The target is the bacterial hydrogenase maturation factor HypA.

Target sequence: MHELSIAHALVETALASLPRSGVRRVTAVHLRLGALSGVVRDALEFCYGIATEGTLLSNSVLRIQEVPAVVYCGRCQEEREAGPELILVCPVCGELCGGLRRGKELDLESVEIEVEDDDNPGPGNP

Starting minibinder sequence: QNLPDGTRRLILPLNVEEIDGIYHVEMMAFDKNGKLLRRERRTVKSPEDARIAFRDFIEEVIQ

Computed backbone of the complex, before any changes:
């Protein structure tokens, strides 16, 4: 995936969730990033800074929570963090697992905003 | 300056989970010190309606 295009999509999604007024600025955006997402954390953080320029998100921080790859092992009846080489193989019993439970996330979890109040209205307010 | 007195930190889950065709959203607002000021839970019929609910929640918190 191309990190700059992803960063623009994240910014557009976050902006679409905010009202047109009353938000002084966005301070942080929280993202869950799966270990198997194919997205490089440092590249995404760099591209995020570019994508936010000229928007309400300018100077906000992209806070990334990395999510390990996890499979469900039917034999053990437990979730297992995937091994380094064979992601669908239970690292404990060696059985083939049915698929990933976690590890491909690219999820906007939340936004943190600073809001205006009555004492400090924006231009044009009484 | 860190945070003005009127500053609120809002946690708005941007990914919404669908269960049986219904979307469940929980929205929270905290003051600058991390104290919970307001929490709302709603059920909505679409991701677009969830975004509307977020906008309305923000407007209620700031008004």
């Amino acid at each position: 995936m191309h990190e700059l295009s992803i960063a623009h999509a994240l910014v557009e999604t976050a902006l679409a969730s905010l009202p047109r007024s009353g938000v002084r600025r966005v301070t942080a955006v929280h993202l869950r990033l799966g270990a198997l997402s194919g997205v490089v954390r440092d590249a995404l953080e760099f591209c995020y800074g570019i994508a936010t320029e000229g928007t309400l998100l300018s100077n906000s921080v992209l806070r990334i929570q990395e999510v390990p790859a996890v499979v469900y092992c039917g034999r053990c009846q437990e979730e297992r963090e995937a091994g380094p080489e064979l992601i669908l193989v239970c690292p404990v019993c060696g059985e083939l697992c049915g698929g990933l439970r976690r590890g491909k996330e690219l999820d906007l979890e939340s936004v943190e905003i600073e809001v205006e109040d009555d004492d400090n209205p924006g231009p044009g307010n009484p | 300056q860190n945070l003005p007195d009127g500053t609120r930190r809002l946690i708005l889950p941007l990914n919404v989970e669908e269960i049986d065709g219904i979307y469940h959203v929980e929205m929270m607002a905290f003051d600058k010190n991390g104290k919970l000021l307001r929490r709302e839970r709603r059920t909505v019929k679409s991701p677009e309606d969830a975004r509307i609910a977020f906008r309305d929640f923000i407007e209620e918190v700031i008004q």

All structures and binding effects here are computed predictions that await testing by experiment.

## Variant 1: positions 12 and 62

The starting binder is the baseline, the design to beat. This variant puts arginine in place of its Leu12 and glutamine in place of its Ile62. Leu12, on the first strand, rests against target Val111, while Ile62, on the helix, meets target Val115.

Following these mutations, the binder is predicted to bind much more weakly, and the baseline stays. No reliable bound arrangement emerges. Both mutations bring polar groups to a valine, which probably spoils hydrophobic packing, but their effects cannot be separated.

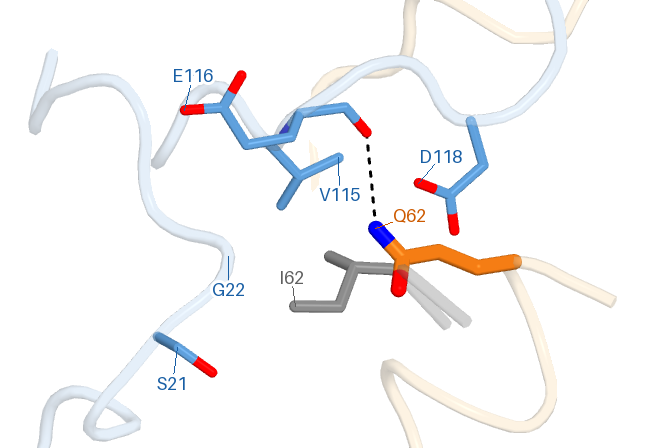
Glutamine in place of binder Ile62 near target Gly22, Val115 and Glu116, with the old side chain gray, the new one orange and target residues blue. The close-ups each come from a single predicted structure, whose polar contacts are dashed; the text counts only contacts that most of the models share.

## Variant 2: position 10

Serine goes in place of Leu10, a binder strand residue that lies against target Ile113 and Val115.

Against the baseline, this variant likely loses on binding by a wide margin, and it is dropped. The complex cannot be modelled with confidence. Serine is small and polar, so it presumably leaves bare the hydrophobic patch that leucine covers.

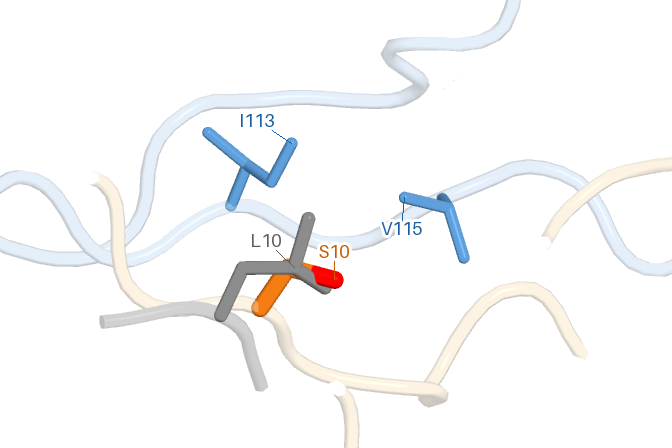
Serine in place of binder Leu10, with target Ile113 and Val115.

## Variant 3: positions 9 and 15

The binder takes phenylalanine in place of Arg9 and serine in place of Asn15. Arg9, on the strand, forms a salt bridge with target Glu112. Asn15, in the following loop, makes a backbone hydrogen bond with target Leu108.

The variant's predicted grip is far looser than before, so neither mutation is kept. Its placement on the target is uncertain. Phenylalanine cannot form a salt bridge, and serine may alter the loop's shape; either or both could be responsible.

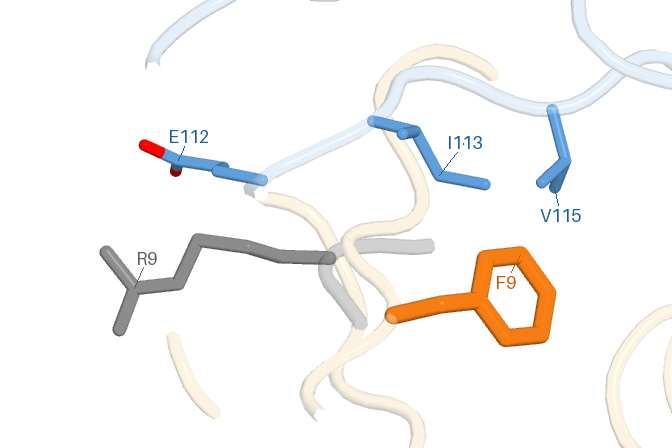
Phenylalanine in place of binder Arg9, overlaid on the earlier design's pose, with target Glu112, Ile113 and Val115.

## Variant 4: position 58

Lysine goes in place of Ile58, which reaches from the binder's helix to target Pro19 and Ile113.

The computed binding outcome, relative to the baseline, is a large loss, and Ile58 stays. No dependable binding mode is found. The likely trouble is a charged side chain between nonpolar residues, where it would give up water without gaining a partner.

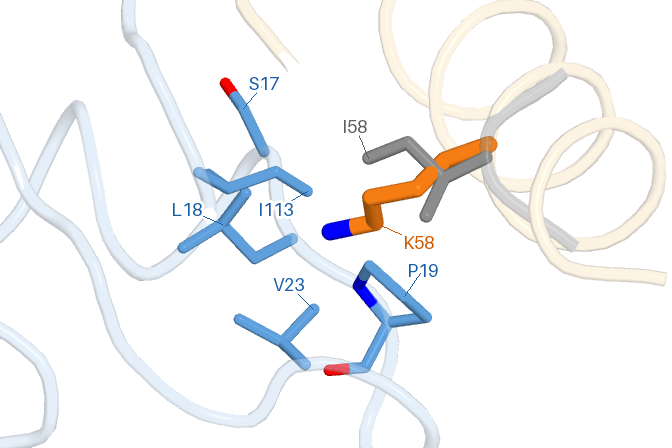
Lysine in place of binder Ile58, overlaid on the earlier design's pose, with target Leu18, Pro19, Val23 and Ile113.

## Variant 5: position 49

Glutamate goes in place of Asp49, a binder helix residue with no lasting contact to the target.

Following this mutation, the binder is predicted to bind much more strongly, and the variant becomes the baseline. Glu49 makes no consistent target contact either. Elsewhere, binder Arg9, Ile11 and Arg51 gain contacts with target Glu114, Glu112 and Thr13, respectively. Binder Leu14 leaves target Val111, and binder Ile58 leaves target Ile113.

The contacts do not readily explain so large a gain. Glutamate keeps the charge and generally suits helices better than aspartate, so it may steady the binder's fold.

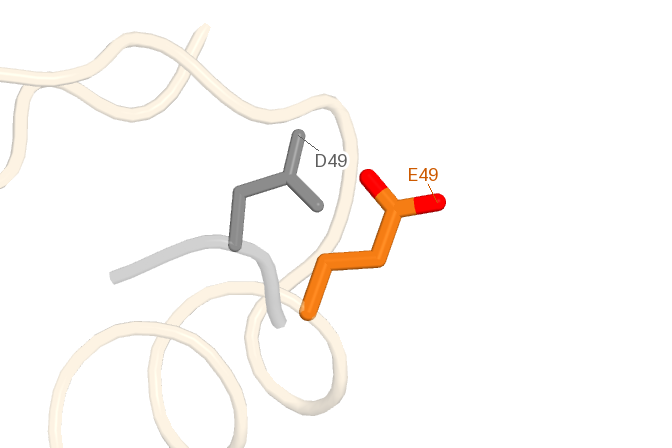
Glutamate in place of binder Asp49, with no target residue near enough to draw.

## Variant 6: position 15

Serine goes in place of Asn15, this time alone. In the current baseline, this binder loop residue only grazes target Glu109.

Against the baseline, the mutation likely loses heavily on binding and is discarded. No trustworthy complex emerges. So faint a contact hardly explains this, though asparagine can adopt unusual backbone angles and may shape the loop. The result suggests that serine could have been enough to undermine variant 3, leaving the effect of Phe9 unknown.

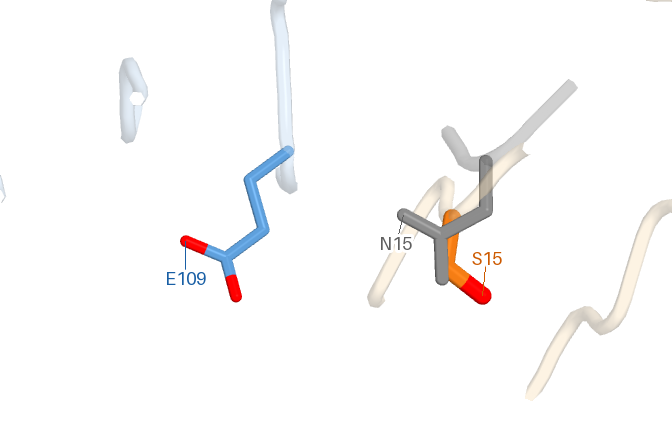
Serine in place of binder Asn15, with target Glu109.

## Variant 7: position 6

Arginine goes in place of Gly6, in the loop leading into the binder's first strand. The glycine just brushes target Asp117.

The variant's modelled grip is much looser than before, and Gly6 remains. Arg6 only skims target Val115, Asp117 and Asp118, forming no salt bridge despite the nearby acids. The contacts that binder Arg9, Ile11 and Arg51 gained in variant 5 disappear. The turn may need glycine's backbone freedom to position the strand.

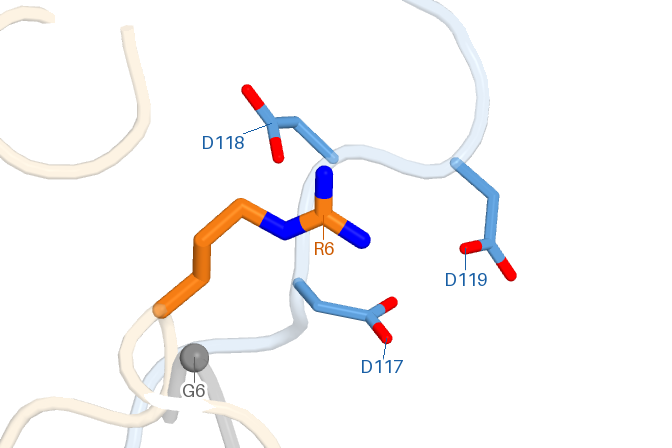
Arginine in place of binder Gly6, with target Asp117, Asp118 and Asp119.

## Variant 8: position 55

Alanine goes in place of Arg55 on the binder's helix. Arg55 lies along target Leu18 and Pro19 and has a backbone hydrogen bond to target Ser17.

With the baseline as the point of comparison, the predicted binding outcome is a large loss, so the mutation is set aside. Ala55 retains only Pro19, and the binder shifts. Its Arg51 leaves target Thr13 and Ala16, and its Arg9 leaves target Glu114. Binder Leu14 regains target Val111, and binder Asn15 makes backbone hydrogen bonds to target Leu108 and Glu109, evidently without compensating. Arginine's long side chain probably helps seat the helix.

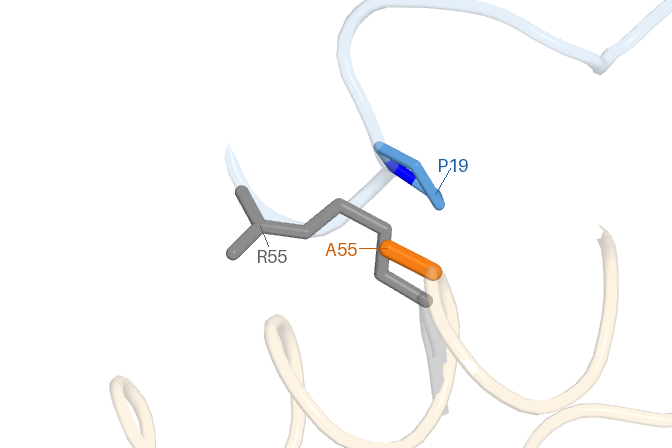
Alanine in place of binder Arg55 beside target Pro19, with the old binder overlaid on the new pose.

## Variant 9: positions 54 and 62

The binder's helix takes methionine in place of Phe54 and valine in place of Ile62. Phe54 sits against target Ser17, and Ile62 against target Gly22 and Val115.

Following these mutations, the binder is expected to bind far more weakly, and the baseline is unchanged. Met54 makes only glancing contact with target Ser17 and Pro19, as does Val62 with target Val115. The binder moves: its Leu14 gains target Ala14 and Val111, its Arg51 trades target Thr13 for Ser17, and its Arg9 and Leu12 lose packing against target Glu114 and Val111, respectively. Giving up a rigid ring and a methyl group together may loosen the helix's fit, but this variant cannot apportion the effect.

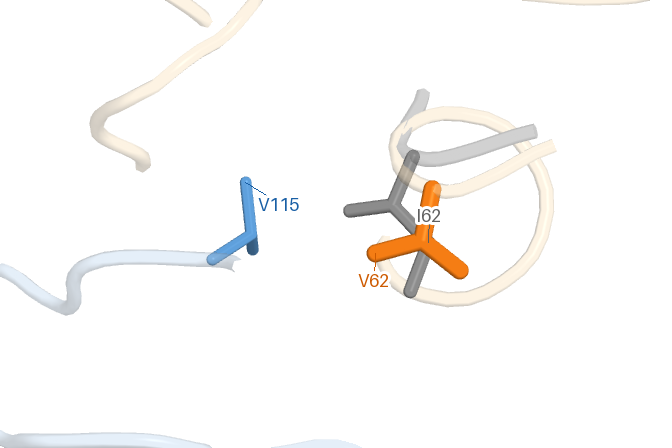
Valine in place of binder Ile62 near target Val115, with the old binder overlaid on the new pose.

## Variant 10: positions 11 and 12

The binder's strand takes threonine in place of Ile11 and isoleucine in place of Leu12. Ile11 touches target Glu112. Leu12 contacts target Val111 and Ile113 and makes a backbone hydrogen bond with Val111.

Against the baseline, this pair likely wins on binding, and it becomes the new baseline with Glu49 retained. Thr11 still meets Glu112. Ile12 keeps both interactions with Val111 but no longer reaches Ile113, while binder Thr7 gains a hydrogen bond to target Arg24. Isoleucine favors strands more than leucine does, and threonine offers a more polar neighbor to glutamate. Either could help, and neither is tested alone.

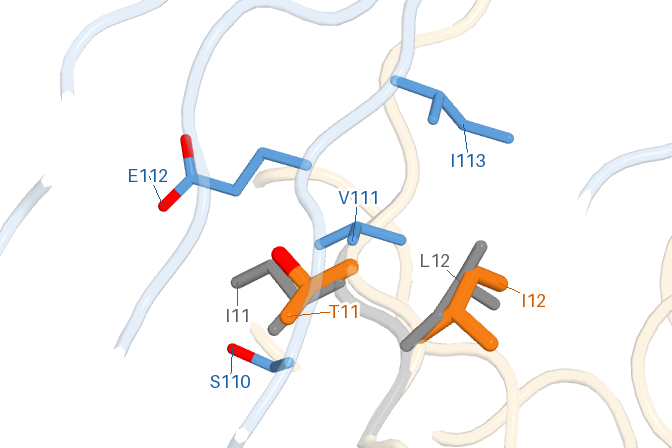
Threonine in place of binder Ile11 and isoleucine in place of binder Leu12, with target Ser110, Val111, Glu112 and Ile113.

## Variant 11: position 51

Glutamine goes in place of Arg51, a binder helix residue that leans on target Ala16.

The variant's predicted grip is about as tight as before, so the baseline stays. Gln51 keeps the Ala16 contact. Alanine offers no charge to pair with, which may be why arginine's charge is dispensable.

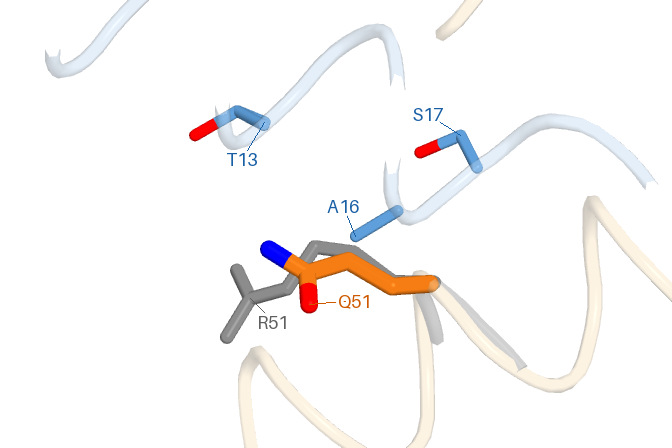
Glutamine in place of binder Arg51, with target Thr13, Ala16 and Ser17.

## Variant 12: positions 7 and 51

Valine goes in place of binder Thr7, together with glutamine in place of Arg51. Thr7, on the strand, hydrogen-bonds to target Arg24 and touches target Glu114; Arg51 meets target Ala16.

The computed binding outcome relative to the baseline is a wash, and neither mutation is carried forward. Val7 rests against Arg24 and Glu114 without the hydrogen bond, and Gln51 stays on Ala16. Since glutamine alone is neutral, the threonine hydroxyl appears to add little over a similarly shaped valine.

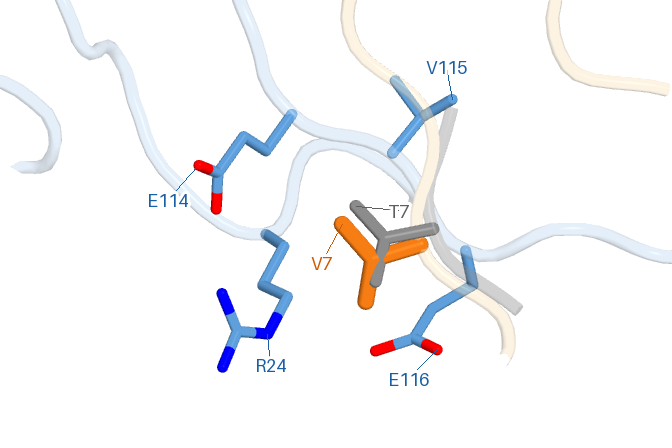
Valine in place of binder Thr7, with target Arg24, Glu114, Val115 and Glu116.

## Variant 13: position 59

Alanine goes in place of Glu59, which touches target Pro19 from the binder's helix.

Following this mutation, the binder is predicted to bind about as strongly as before, and Glu59 is retained. Ala59 still reaches Pro19, and binder Arg55 adds packing against target Ser17. The contact probably needs only the base of the side chain.

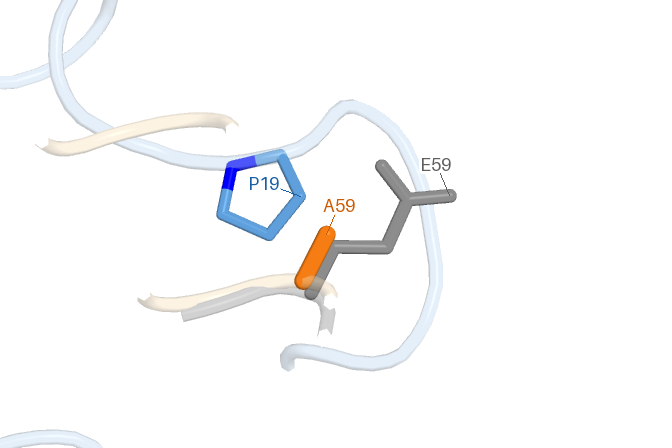
Alanine in place of binder Glu59, with target Pro19.

## Variant 14: positions 14 and 51

The binder takes alanine in place of Leu14 and valine in place of Arg51. Leu14, in the loop, lies against target Leu108 and Ser110 and makes a backbone hydrogen bond with target Glu109. Arg51 contacts target Ala16.

Against the baseline, the pair likely ties on binding and is not adopted. Ala14 keeps Leu108 and the hydrogen bond but loses Ser110, while Val51 holds Ala16. Binder Arg55 gains packing on target Ser17 as binder Phe54 loses it. Binder Thr7 loses its bond to target Arg24, and binder Ile12 its packing on target Val111. Position 14 may contribute mostly through its backbone, although the mutations could offset each other.

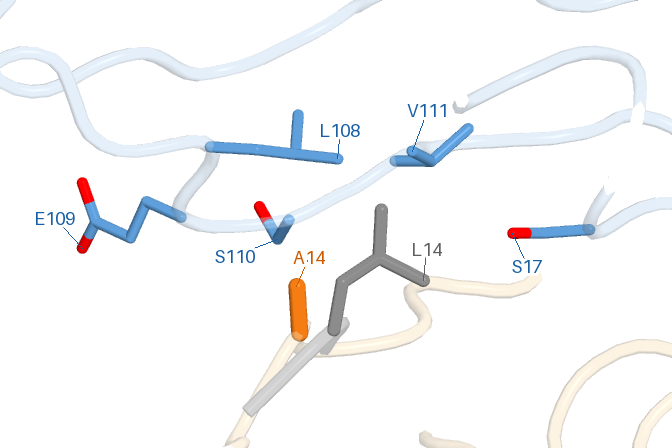
Alanine in place of binder Leu14, with target Leu108, Glu109, Ser110 and Val111.

## Variant 15: position 62

Valine goes in place of Ile62, now alone. This binder helix residue sits against target Gly22 and Val115.

The variant's modelled grip is essentially no tighter or looser than before, and the baseline stands. Val62 preserves both contacts, so a slightly smaller hydrophobic residue seems sufficient. This points toward Met54, or the combination, as the problem in variant 9, though the baseline has changed since then.

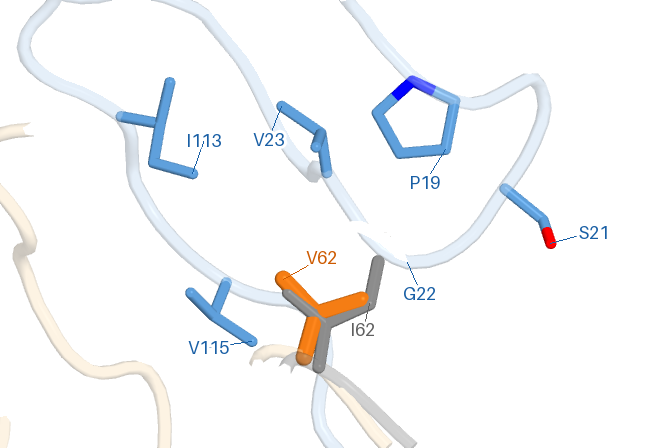
Valine in place of binder Ile62, with target Pro19, Gly22, Val23 and Val115.

## Variant 16: position 51

Glutamate goes in place of binder Arg51, reversing the charge beside target Ala16.

The predicted binding outcome against the baseline is roughly even, so Arg51 stays. Glu51 maintains the Ala16 contact, while binder Thr7 loses its interactions with target Arg24 and Glu114. With positive, neutral and negative residues faring alike, position 51 appears to need no particular charge.

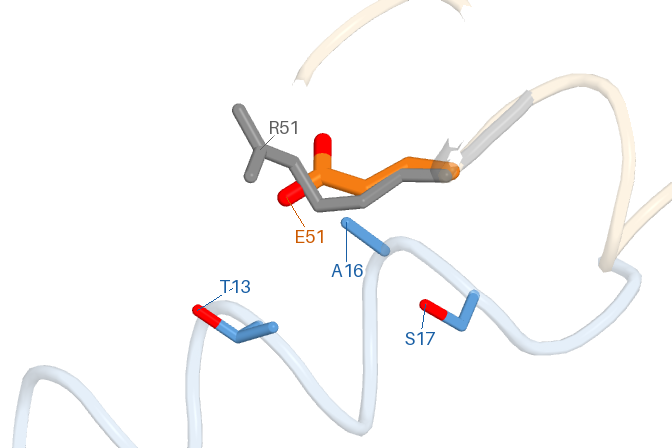
Glutamate in place of binder Arg51, with target Thr13, Ala16 and Ser17.

## The final design

The best design is variant 10, carrying glutamate in place of Asp49, threonine in place of Ile11 and isoleucine in place of Leu12. It is predicted to bind far more strongly than the starting binder, with a confidently modelled interface.

Final sequence: QNLPDGTRRLTIPLNVEEIDGIYHVEMMAFDKNGKLLRRERRTVKSPEEARIAFRDFIEEVIQ

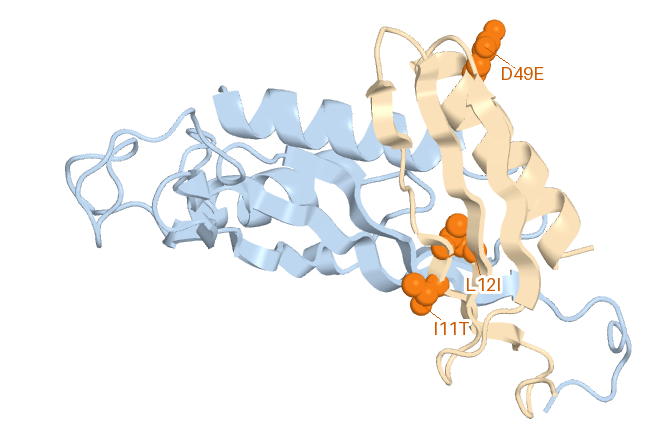
The whole final complex, with the target pale blue, the binder pale orange and side chains that differ from the start as orange spheres.

## What the predictions favor

The predictions favor a binder strand paired with the target's strand. Binder Gly6, Arg8, Leu10, Ile12 and Leu14 make backbone hydrogen bonds to target Asp117, Val115, Ile113, Val111 and Glu109, respectively. Hydrophobic side chains suit binder position 10, over target Ile113 and Val115, and position 12, over target Val111. Polar residues accompany them: binder Thr11 meets target Glu112, and binder Arg9 and Asp5 form salt bridges with target Glu114 and Arg24.

The binder's helix covers the target from Ala16 to Gly22. Here the models favor a long arginine at 55, a hydrophobic residue at 58 against target Pro19, isoleucine or valine at 62, and probably phenylalanine at 54. Binder positions 7, 51 and 59, and perhaps 14, tolerate the substitutions tried.

Residues with little or no side-chain contact also matter in these predictions, which favor keeping Gly6, Asn15 and Glu49 in the binder. They argue against disturbing the loops flanking the strand, trimming Arg55 to alanine, or putting polar or charged groups into the hydrophobic contacts at binder positions 10 and 58, and possibly 12 and 62.